Changing a nanobody's contacts with a bacterial TfoX/Sxy family protein

This site on a bacterial TfoX/Sxy family protein poses a mixed chemical problem. Glycines and alanines leave backbone exposed, while acidic and basic side chains lie close by. A binder must cover the bare stretches and also accommodate both kinds of charge. All structures and binding effects described here were computed, not measured.

Target: MDTAERYATVVKALRRSRGVTTDAKGGFGTGALKTNDRIFAMLASGDRFVVKLPRSRVDALVDAGEGERYDPRHDGRLMKEWLVVGSRDGARWLALAKEALQFVRG

Starting nanobody: EVQLVESGGGLVQAGGSLGLSCSASGLTVGSYSNGWYRQAPGKQREFVARIFEGGDTFYADTVKGRFTISRDNAKNTVYLQMNSLKPEDTAVYYCSSRRFLGPFYWGQGTLVTVSS

Predicted complex (target, then binder):
Amino acid sequence: MDTAERYATVVKALRRSRGVTTDAKGGFGTGALKTNDRIFAMLASGDRFVVKLPRSRVDALVDAGEGERYDPRHDGRLMKEWLVVGSRDGARWLALAKEALQFVRG
Amino acid sequence: EVQLVESGGGLVQAGGSLGLSCSASGLTVGSYSNGWYRQAPGKQREFVARIFEGGDTFYADTVKGRFTISRDNAKNTVYLQMNSLKPEDTAVYYCSSRRFLGPFYWGQGTLVTVSS
């Protein structure tokens, strides 16, 4: 299963949740996942699946080898509340995206 | 009674190669996420490499392209092949295993010393 198909599976699962939307561009399964107009998960450039989490949670997941901090421009400027998920496993992506939804929803 | 036992550590010159092994008992490595961590003197333990339950791998930036994690489910053993070794790779290397986002099991560690 390629990266786009894996991401589309996550989108399909989460769009059933109240208040979850996706960008209109690119059709089903290609846009960022949003709640209250804020992105909580997306497929970024370079086939990177990224999720928004509290800094302490990102730190813990990086220390546990579950991912790395997001560098959107590949220039060493690391985002503190974004995790690039290390696994190519859809179940892990979905679990972390659900956690991100709870964080961003408040 | 989970046991993880590392072996293969030793002294190696910079630019050289070394292979580490982690033999497991009390768990089946193929059903776990397996990892290697290292701790240099006076430093915190840091992530090196992971092989997930599904077989995909993930590496710290400092070792990408030089280290390869693998496992042999029939031998219940996890491996770390280390190439192009540098003095800064000197550390005690620990094998680890965990269920999906669960607590870690740890080995006792094996010392790798890379001389210039």
């Amino acid at each position: 299963m390629d990266t786009a198909e894996r991401y589309a599976t996550v989108v399909k699962a989460l769009r059933r949740s109240r208040g979850v939307t996706t960008d209109a561009k690119g059709g089903f399964g290609t846009g960022a996942l949003k709640t209250n107009d804020r992105i909580f998960a997306m497929l970024a450039s370079g086939d990177r699946f990224v999720v928004k989490l509290p800094r302490s949670r990102v730190d813990a997941l990086v220390d546990a080898g579950e991912g790395e901090r997001y560098d959107p421009r590949h220039d060493g400027r690391l985002m503190k509340e974004w995790l690039v998920v290390g696994s190519r496993d859809g179940a892990r992506w979905l679990a972390l995206a659900k956690e991100a939804l709870q964080f961003v929803r408040g | 009674e989970v046991q993880l036992v590392e072996s293969g550590g030793g002294l190696v010159q910079a630019g050289g190669s070394l292979g580490l092994s982690c033999s497991a008992s009390g768990l089946t490595v193929g059903s776990y996420s397996n990892g290697w961590y290292r701790q240099a003197p006076g430093k915190q333990r840091e992530f090196v490499a992971r092989i997930f339950e599904g077989g995909d791998t993930f590496y710290a930036d400092t070792v990408k392209g030089r280290f390869t994690i693998s496992r042999d489910n029939a031998k219940n053993t996890v491996y770390l092949q280390m190439n192009s070794l540098k003095p800064e790779d000197t550390a005690v290397y620990y094998c680890s295993s965990r269920r999906f986002l669960g607590p870690f099991y740890w080995g006792q560690g094996t010392l790798v010393t890379v001389s210039s």

Numbering is sequential along each chain, without an antibody scheme. Each trial changed the binder's parent sequence, the best design so far, and was compared with it.

1. F58Y, F100D and L101K came first. Binder Phe58 had rested on target Gly65, Gly67 and Gly86, Phe100 on target Arg92 and Ala95, and Leu101 on target Glu66. The predicted loss was large, and no reliable pose emerged. Charges that complement their neighbors on paper may not replace nonpolar packing.

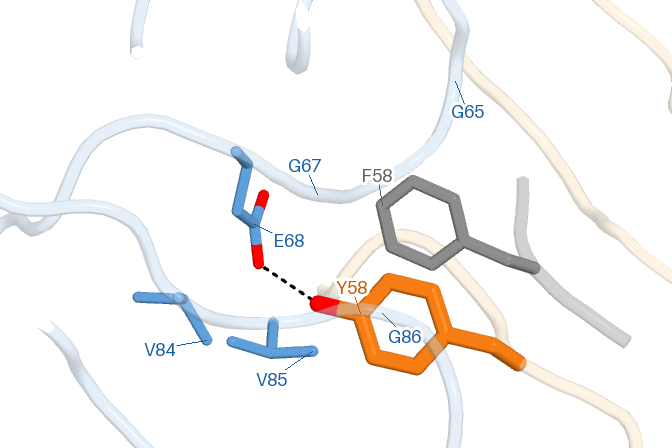
F58Y near target Gly65, Gly67 and Gly86, with the old side chain gray, the new one orange and target residues blue. Here and below, any dashes link polar atoms that lie close in one sampled model; the text counts only contacts that most of the models share.

2. R50Q, F52D and E53Y altered CDR2. Arg50 had hydrogen-bonded to the target's Ala64 backbone, Phe52 had covered its Gly86, Ser87 and Arg92, and Glu53 had formed a salt bridge with that arginine. The variant was expected to be a much weaker binder. Its placement was uncertain, but losing the ring plausibly hurt.

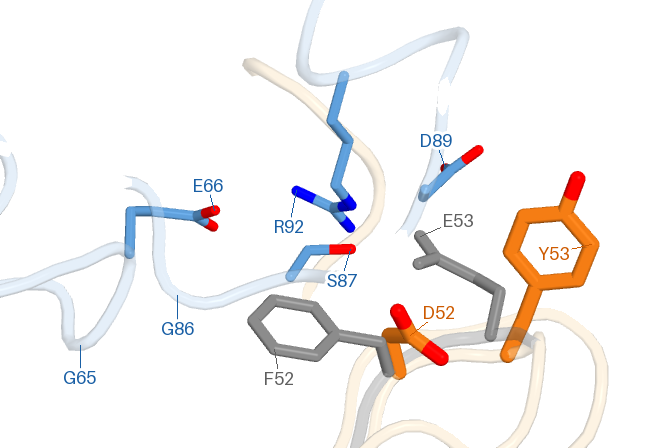
F52D and E53Y, overlaid on the parent pose near target Gly86, Ser87 and Arg92.

3. E53D, R98Y and F104Y affected Glu53's bridge to target Arg92, Arg98's bridge to target Glu66, and Phe104's packing against target Ala64. Together they were predicted to diminish binding greatly. Without a dependable pose, no single cause could be identified.

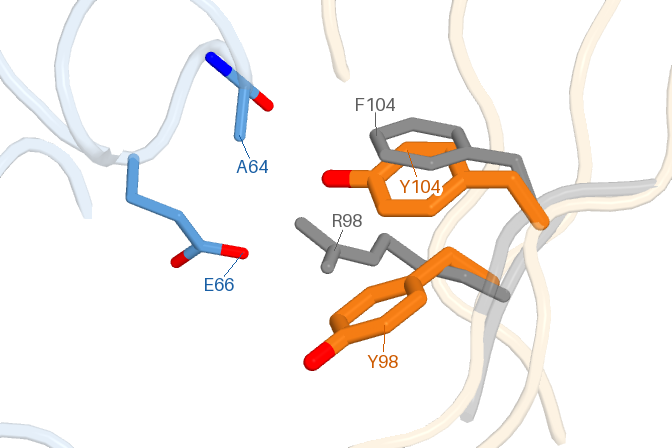
R98Y and F104Y, overlaid on the parent pose beside target Ala64 and Glu66.

4. R50S and F104L shrank two side chains that met target Ala64. A large predicted loss followed, with no convincing binding mode. Serine probably could not reach as arginine had, and leucine offered less surface than phenylalanine.

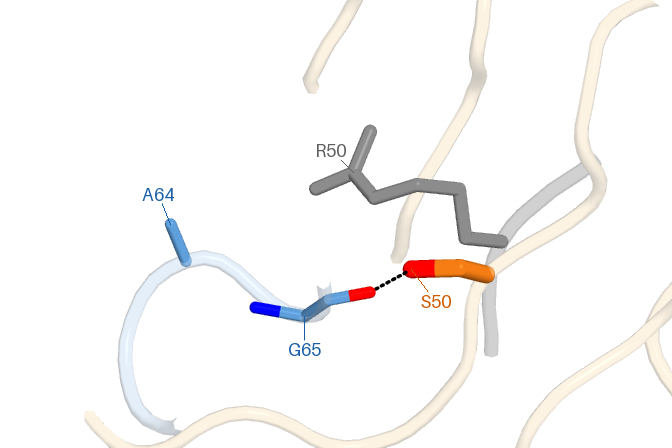
R50S beside target Ala64 and Gly65.

5. S33V changed a CDR1 serine that grazed target Arg92, while R50Y and R98A replaced the arginines contacting target Ala64 and Glu66. Predicted binding fell steeply. The complex was poorly defined, though tyrosine may have been a poor substitute for the flexible, charged Arg50.

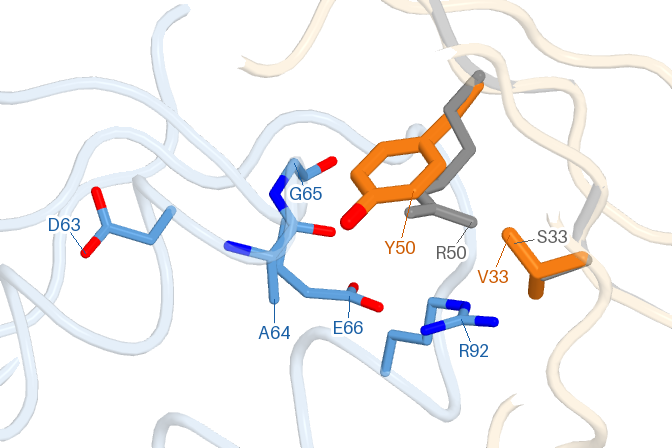
R50Y and S33V, overlaid on the parent pose near target Ala64, Gly65 and Arg92.

6. F52R and E53Y replaced residues touching target Arg92, and F104Y added a hydroxyl to the ring against target Ala64. A far weaker binder was expected, and its orientation was unresolved. Adding positive charge and removing negative charge near an arginine could have caused repulsion.

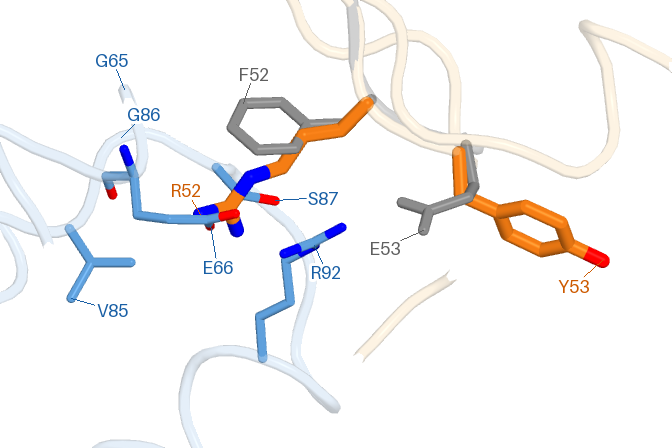
F52R and E53Y, overlaid on the parent pose near target Gly86, Ser87 and Arg92.

7. S33W enlarged the serine at the edge of target Arg92, and R98T removed the charge paired with target Glu66. The pair was predicted to diminish binding sharply. No trustworthy pose resulted, so crowding by tryptophan was only a possibility.

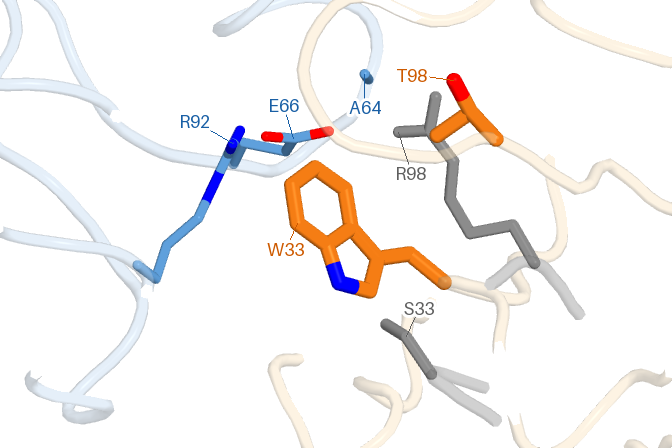
S33W and R98T near target Ala64, Glu66 and Arg92.

8. D56E lengthened an aspartate hydrogen-bonded to the target's Arg88 backbone, while R98L gave up the pairing with target Glu66. The outcome was a heavy predicted loss, with no settled structure to explain it.

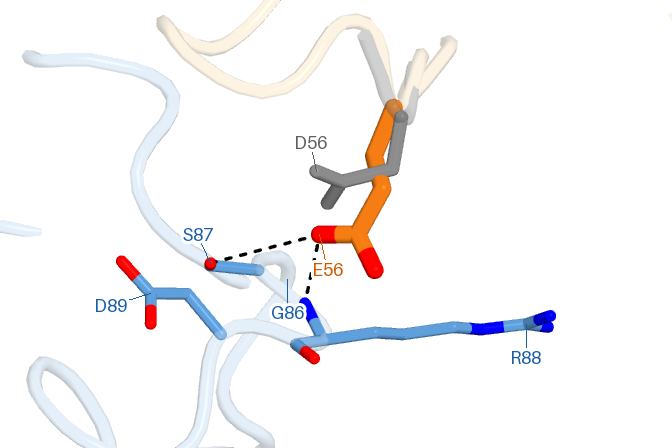
D56E beside target Gly86, Ser87, Arg88 and Asp89.

9. F58Y added a hydroxyl to the ring over the target's glycines, and F104G deleted the side chain against target Ala64. This variant was expected to be a weaker binder. Its pose was unclear, but glycine may have sacrificed packing and loosened CDR3.

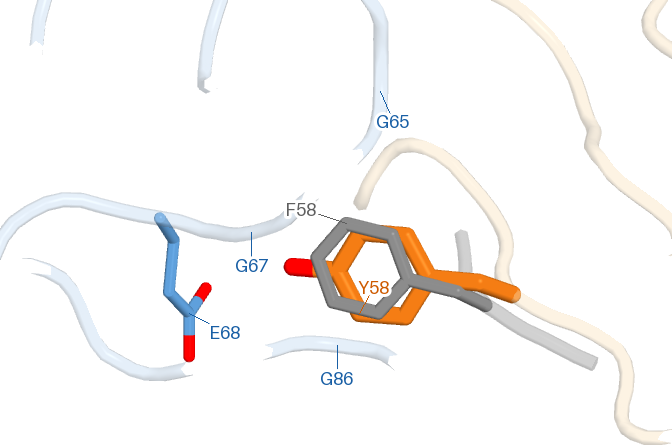
F58Y near target Gly65, Gly67, Glu68 and Gly86.

10. F52H and F58W exchanged the rings flanking target Gly86, while D56N neutralized the aspartate at the target's Arg88 backbone. The predicted loss was large, and no firm pose was found. Aromatic rings differ in size and polarity, which may have mattered here.

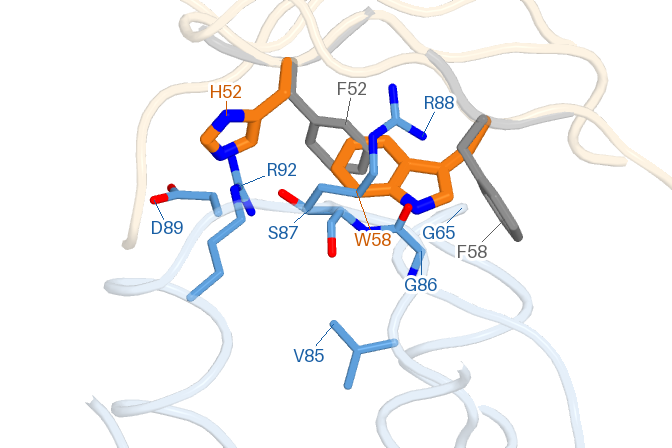
F58W and F52H, overlaid on the parent pose near target Gly65, Gly86 and Arg92.

11. F58H altered the ring on the target's glycines, while R98W and L101T replaced partners of target Glu66. Binding was predicted to diminish greatly. The model gave no secure placement, though the more polar residues at 58 and 101 perhaps packed poorly.

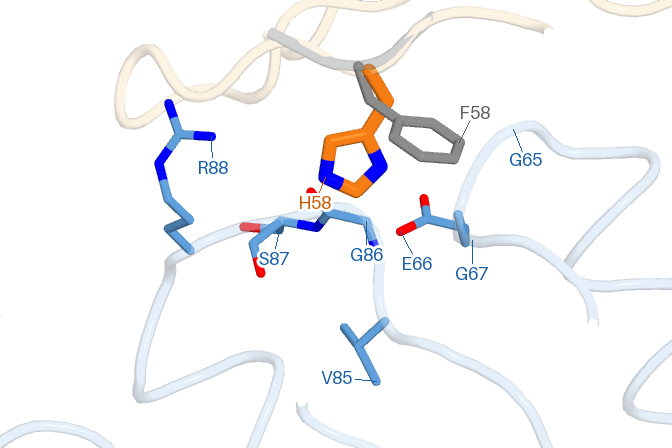
F58H, overlaid on the parent pose near target Gly65, Gly67 and Gly86.

12. F52V removed the ring over target Gly86, Ser87 and Arg92, while R98K and L101Q changed residues facing target Glu66. A much weaker binder was expected, again without a credible pose. Lysine preserved the charge, but nonpolar surface was probably lost at the other positions.

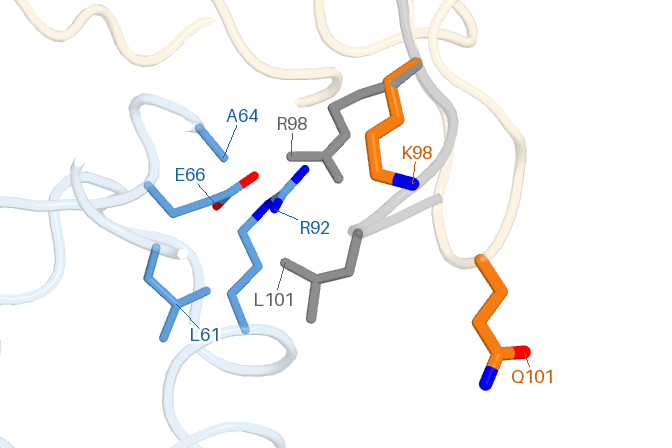
L101Q and R98K, overlaid on the parent pose near target Ala64 and Glu66.

13. F58I replaced the ring on target Gly65, Gly67 and Gly86, and Y59F changed a tyrosine with no steady target contact. The pair was predicted to boost binding and became the parent sequence. Ile58 packed against target Gly67 and Glu68, Phe59 brushed that glutamate, and binder Asp56 gained a salt bridge with target Arg88. A compact, branched side chain may have let CDR2 settle better, although neither change was tested alone.

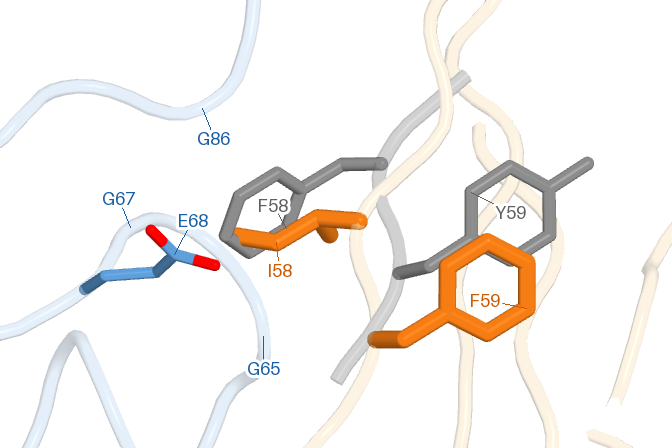
F58I and Y59F near target Gly65, Gly67, Glu68 and Gly86.

14. D56M, I58T and R98P replaced residues contacting target Arg88, Gly67 and Glu68, and Glu66, respectively. The predicted loss was large, and the pose shifted. Met56 lay on target Gly67 and Gly86, Thr58 hydrogen-bonded to the target's Gly65 backbone, and Pro98 made no lasting contact. Binder Arg50 gained a bridge to target Glu66, but Tyr37 lost its bond to target Ala64, and Phe52 and Glu53 left target Arg92. The new contacts apparently did not compensate for the rearrangement.

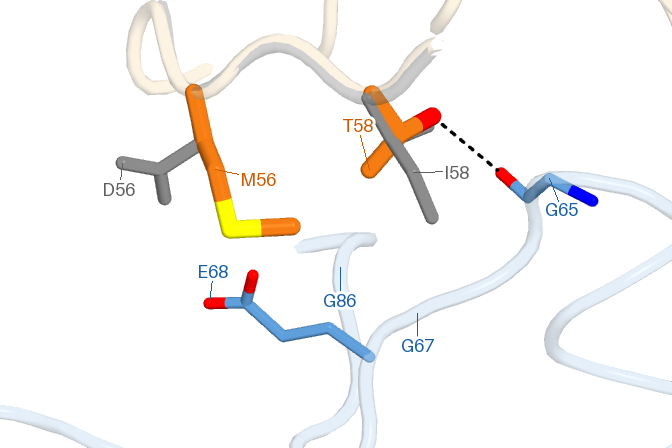
D56M and I58T near target Gly65, Gly67 and Gly86, with the parent overlaid on the new pose.

15. I58R put a charge where isoleucine had packed on target Gly67 and Glu68, and R98S removed the bridge to target Glu66. Predicted binding dropped sharply, leaving no reliable pose. Despite the nearby acid, position 58 may have needed compact packing.

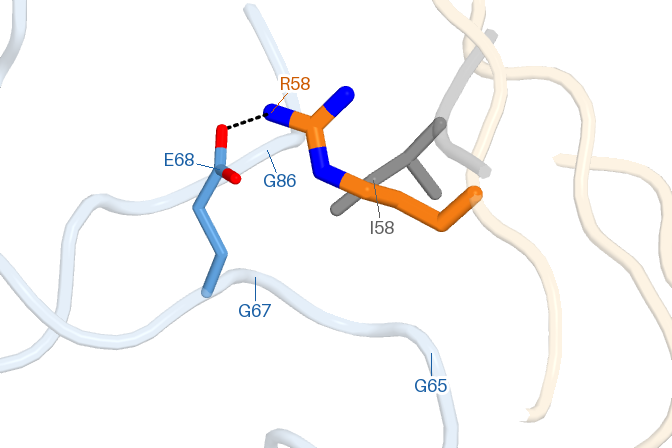
I58R near target Gly65, Gly67, Glu68 and Gly86.

16. D56W replaced the aspartate paired with target Arg88, and F100R replaced the ring on target Arg92 and Ala95. The variant was expected to be a far weaker binder. Its position was undetermined, but Arg100 might have repelled target Arg92.

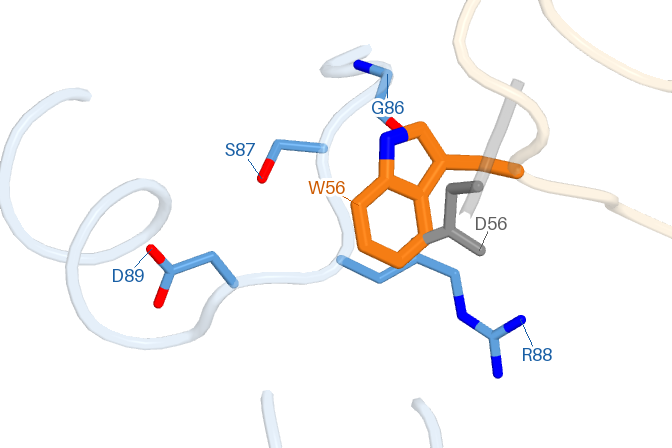
D56W beside target Gly86, Ser87, Arg88 and Asp89.

17. F52Y modified the ring now touching target Glu66, Gly86, Ser87 and Arg92. Alongside it, I58F restored phenylalanine near target Gly67 and Glu68, and R98S removed a partner of target Glu66. A large predicted loss resulted, with no well-defined complex. The extra bulk in CDR2 may have undone its fit.

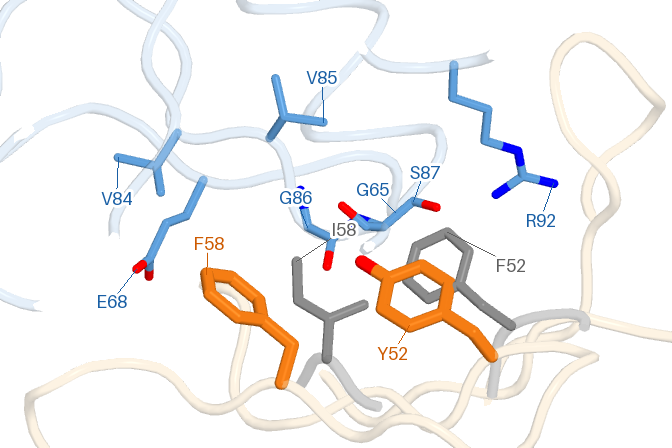
F52Y and I58F near target Gly65, Glu68, Gly86 and Arg92.

18. F52H and F100L replaced the phenylalanines against target Arg92. They were predicted to diminish binding severely, and the pose was doubtful. Broad nonpolar rings may have suited this surface better than either substitute.

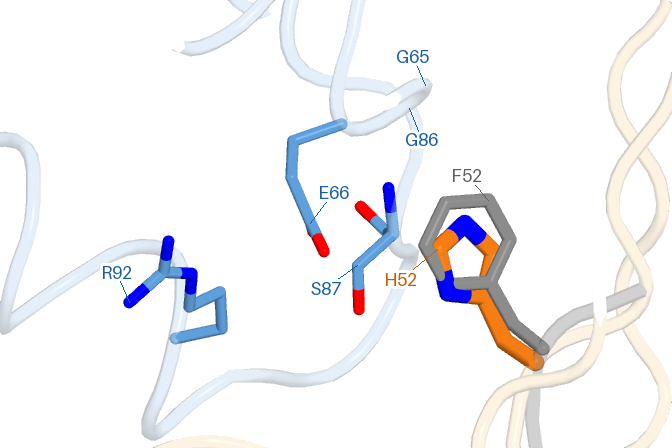
F52H near target Glu66, Gly86, Ser87 and Arg92.

19. S33G removed the side chain grazing target Arg92, D56Y replaced the aspartate bound to target Arg88, and R98S removed the bridge to target Glu66. The result was a predicted gain, and all three changes were kept. Tyr56 packed on target Gly86 and Arg88, while Gly33 and Ser98 made no steady contact. Binder Arg50 left the target's Ala64 backbone and paired with target Glu66, and Phe52 and Glu53 lost target Arg92. Tyrosine packing and the handover between arginines may have outweighed those losses. R98S had also appeared in predicted losses, so its effect remained unresolved.

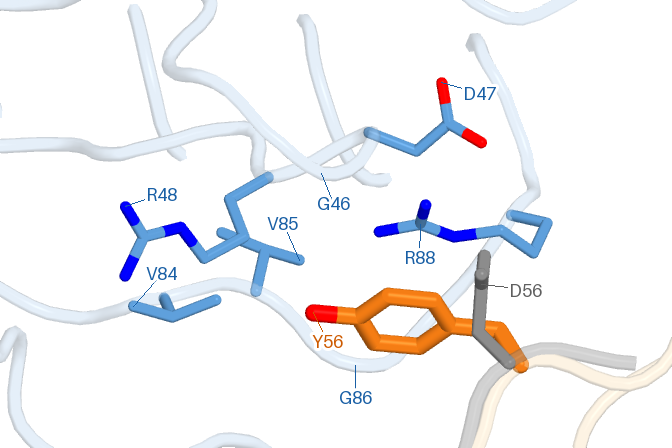
D56Y near target Gly86 and Arg88, with the parent overlaid on the new pose.

The best design carried S33G, D56Y, F58I, Y59F and R98S. It was expected to be a much stronger binder than the starting nanobody, with moderate confidence in its modelled interface.

Final nanobody: EVQLVESGGGLVQAGGSLGLSCSASGLTVGSYGNGWYRQAPGKQREFVARIFEGGYTIFADTVKGRFTISRDNAKNTVYLQMNSLKPEDTAVYYCSSSRFLGPFYWGQGTLVTVSS

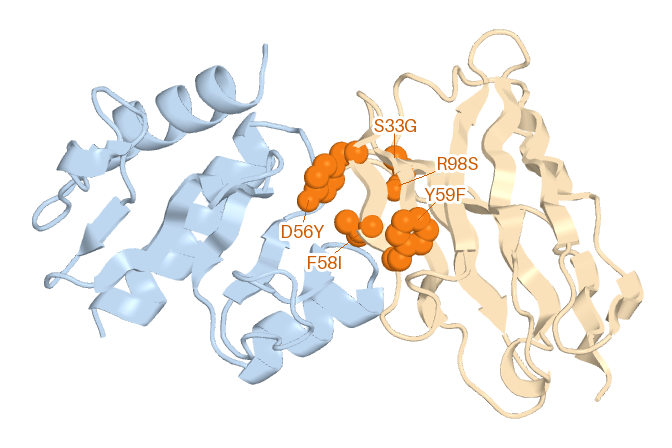
The final complex, with the target pale blue, the binder pale orange and side chains that differ from the start as orange spheres.

For this target, the predictions favored close packing over exposed backbone, bordered by polar contacts. Compact, nonpolar binder Ile58 covered target Gly65 through Glu68 and Gly86. Aromatic side chains did much of the rest: Phe47 on target Gly65, Phe52 on target Gly86 and Ser87, Tyr56 on target Gly86 and Arg88, and Phe100 on target Asp89, Ala91 and Arg92.

Binder Arg50 supplied reach and charge, bonding to the target's Gly65 backbone and pairing with target Glu66. Tyr37 held the target's Ala64 backbone, and Phe59 made a backbone hydrogen bond to target Glu68. Framework residues Asp61 and Lys64 paired with target Arg69 and Glu68, respectively.

The predictions argued against replacing binder Arg50, Phe52, Glu53, Phe100, Leu101 or Phe104, and against bulky or polar residues at 58. Because changes always came in groups, these were patterns rather than individual verdicts. The original salt bridges could be lost within a predicted gain, provided the surrounding packing and polar contacts were favorable.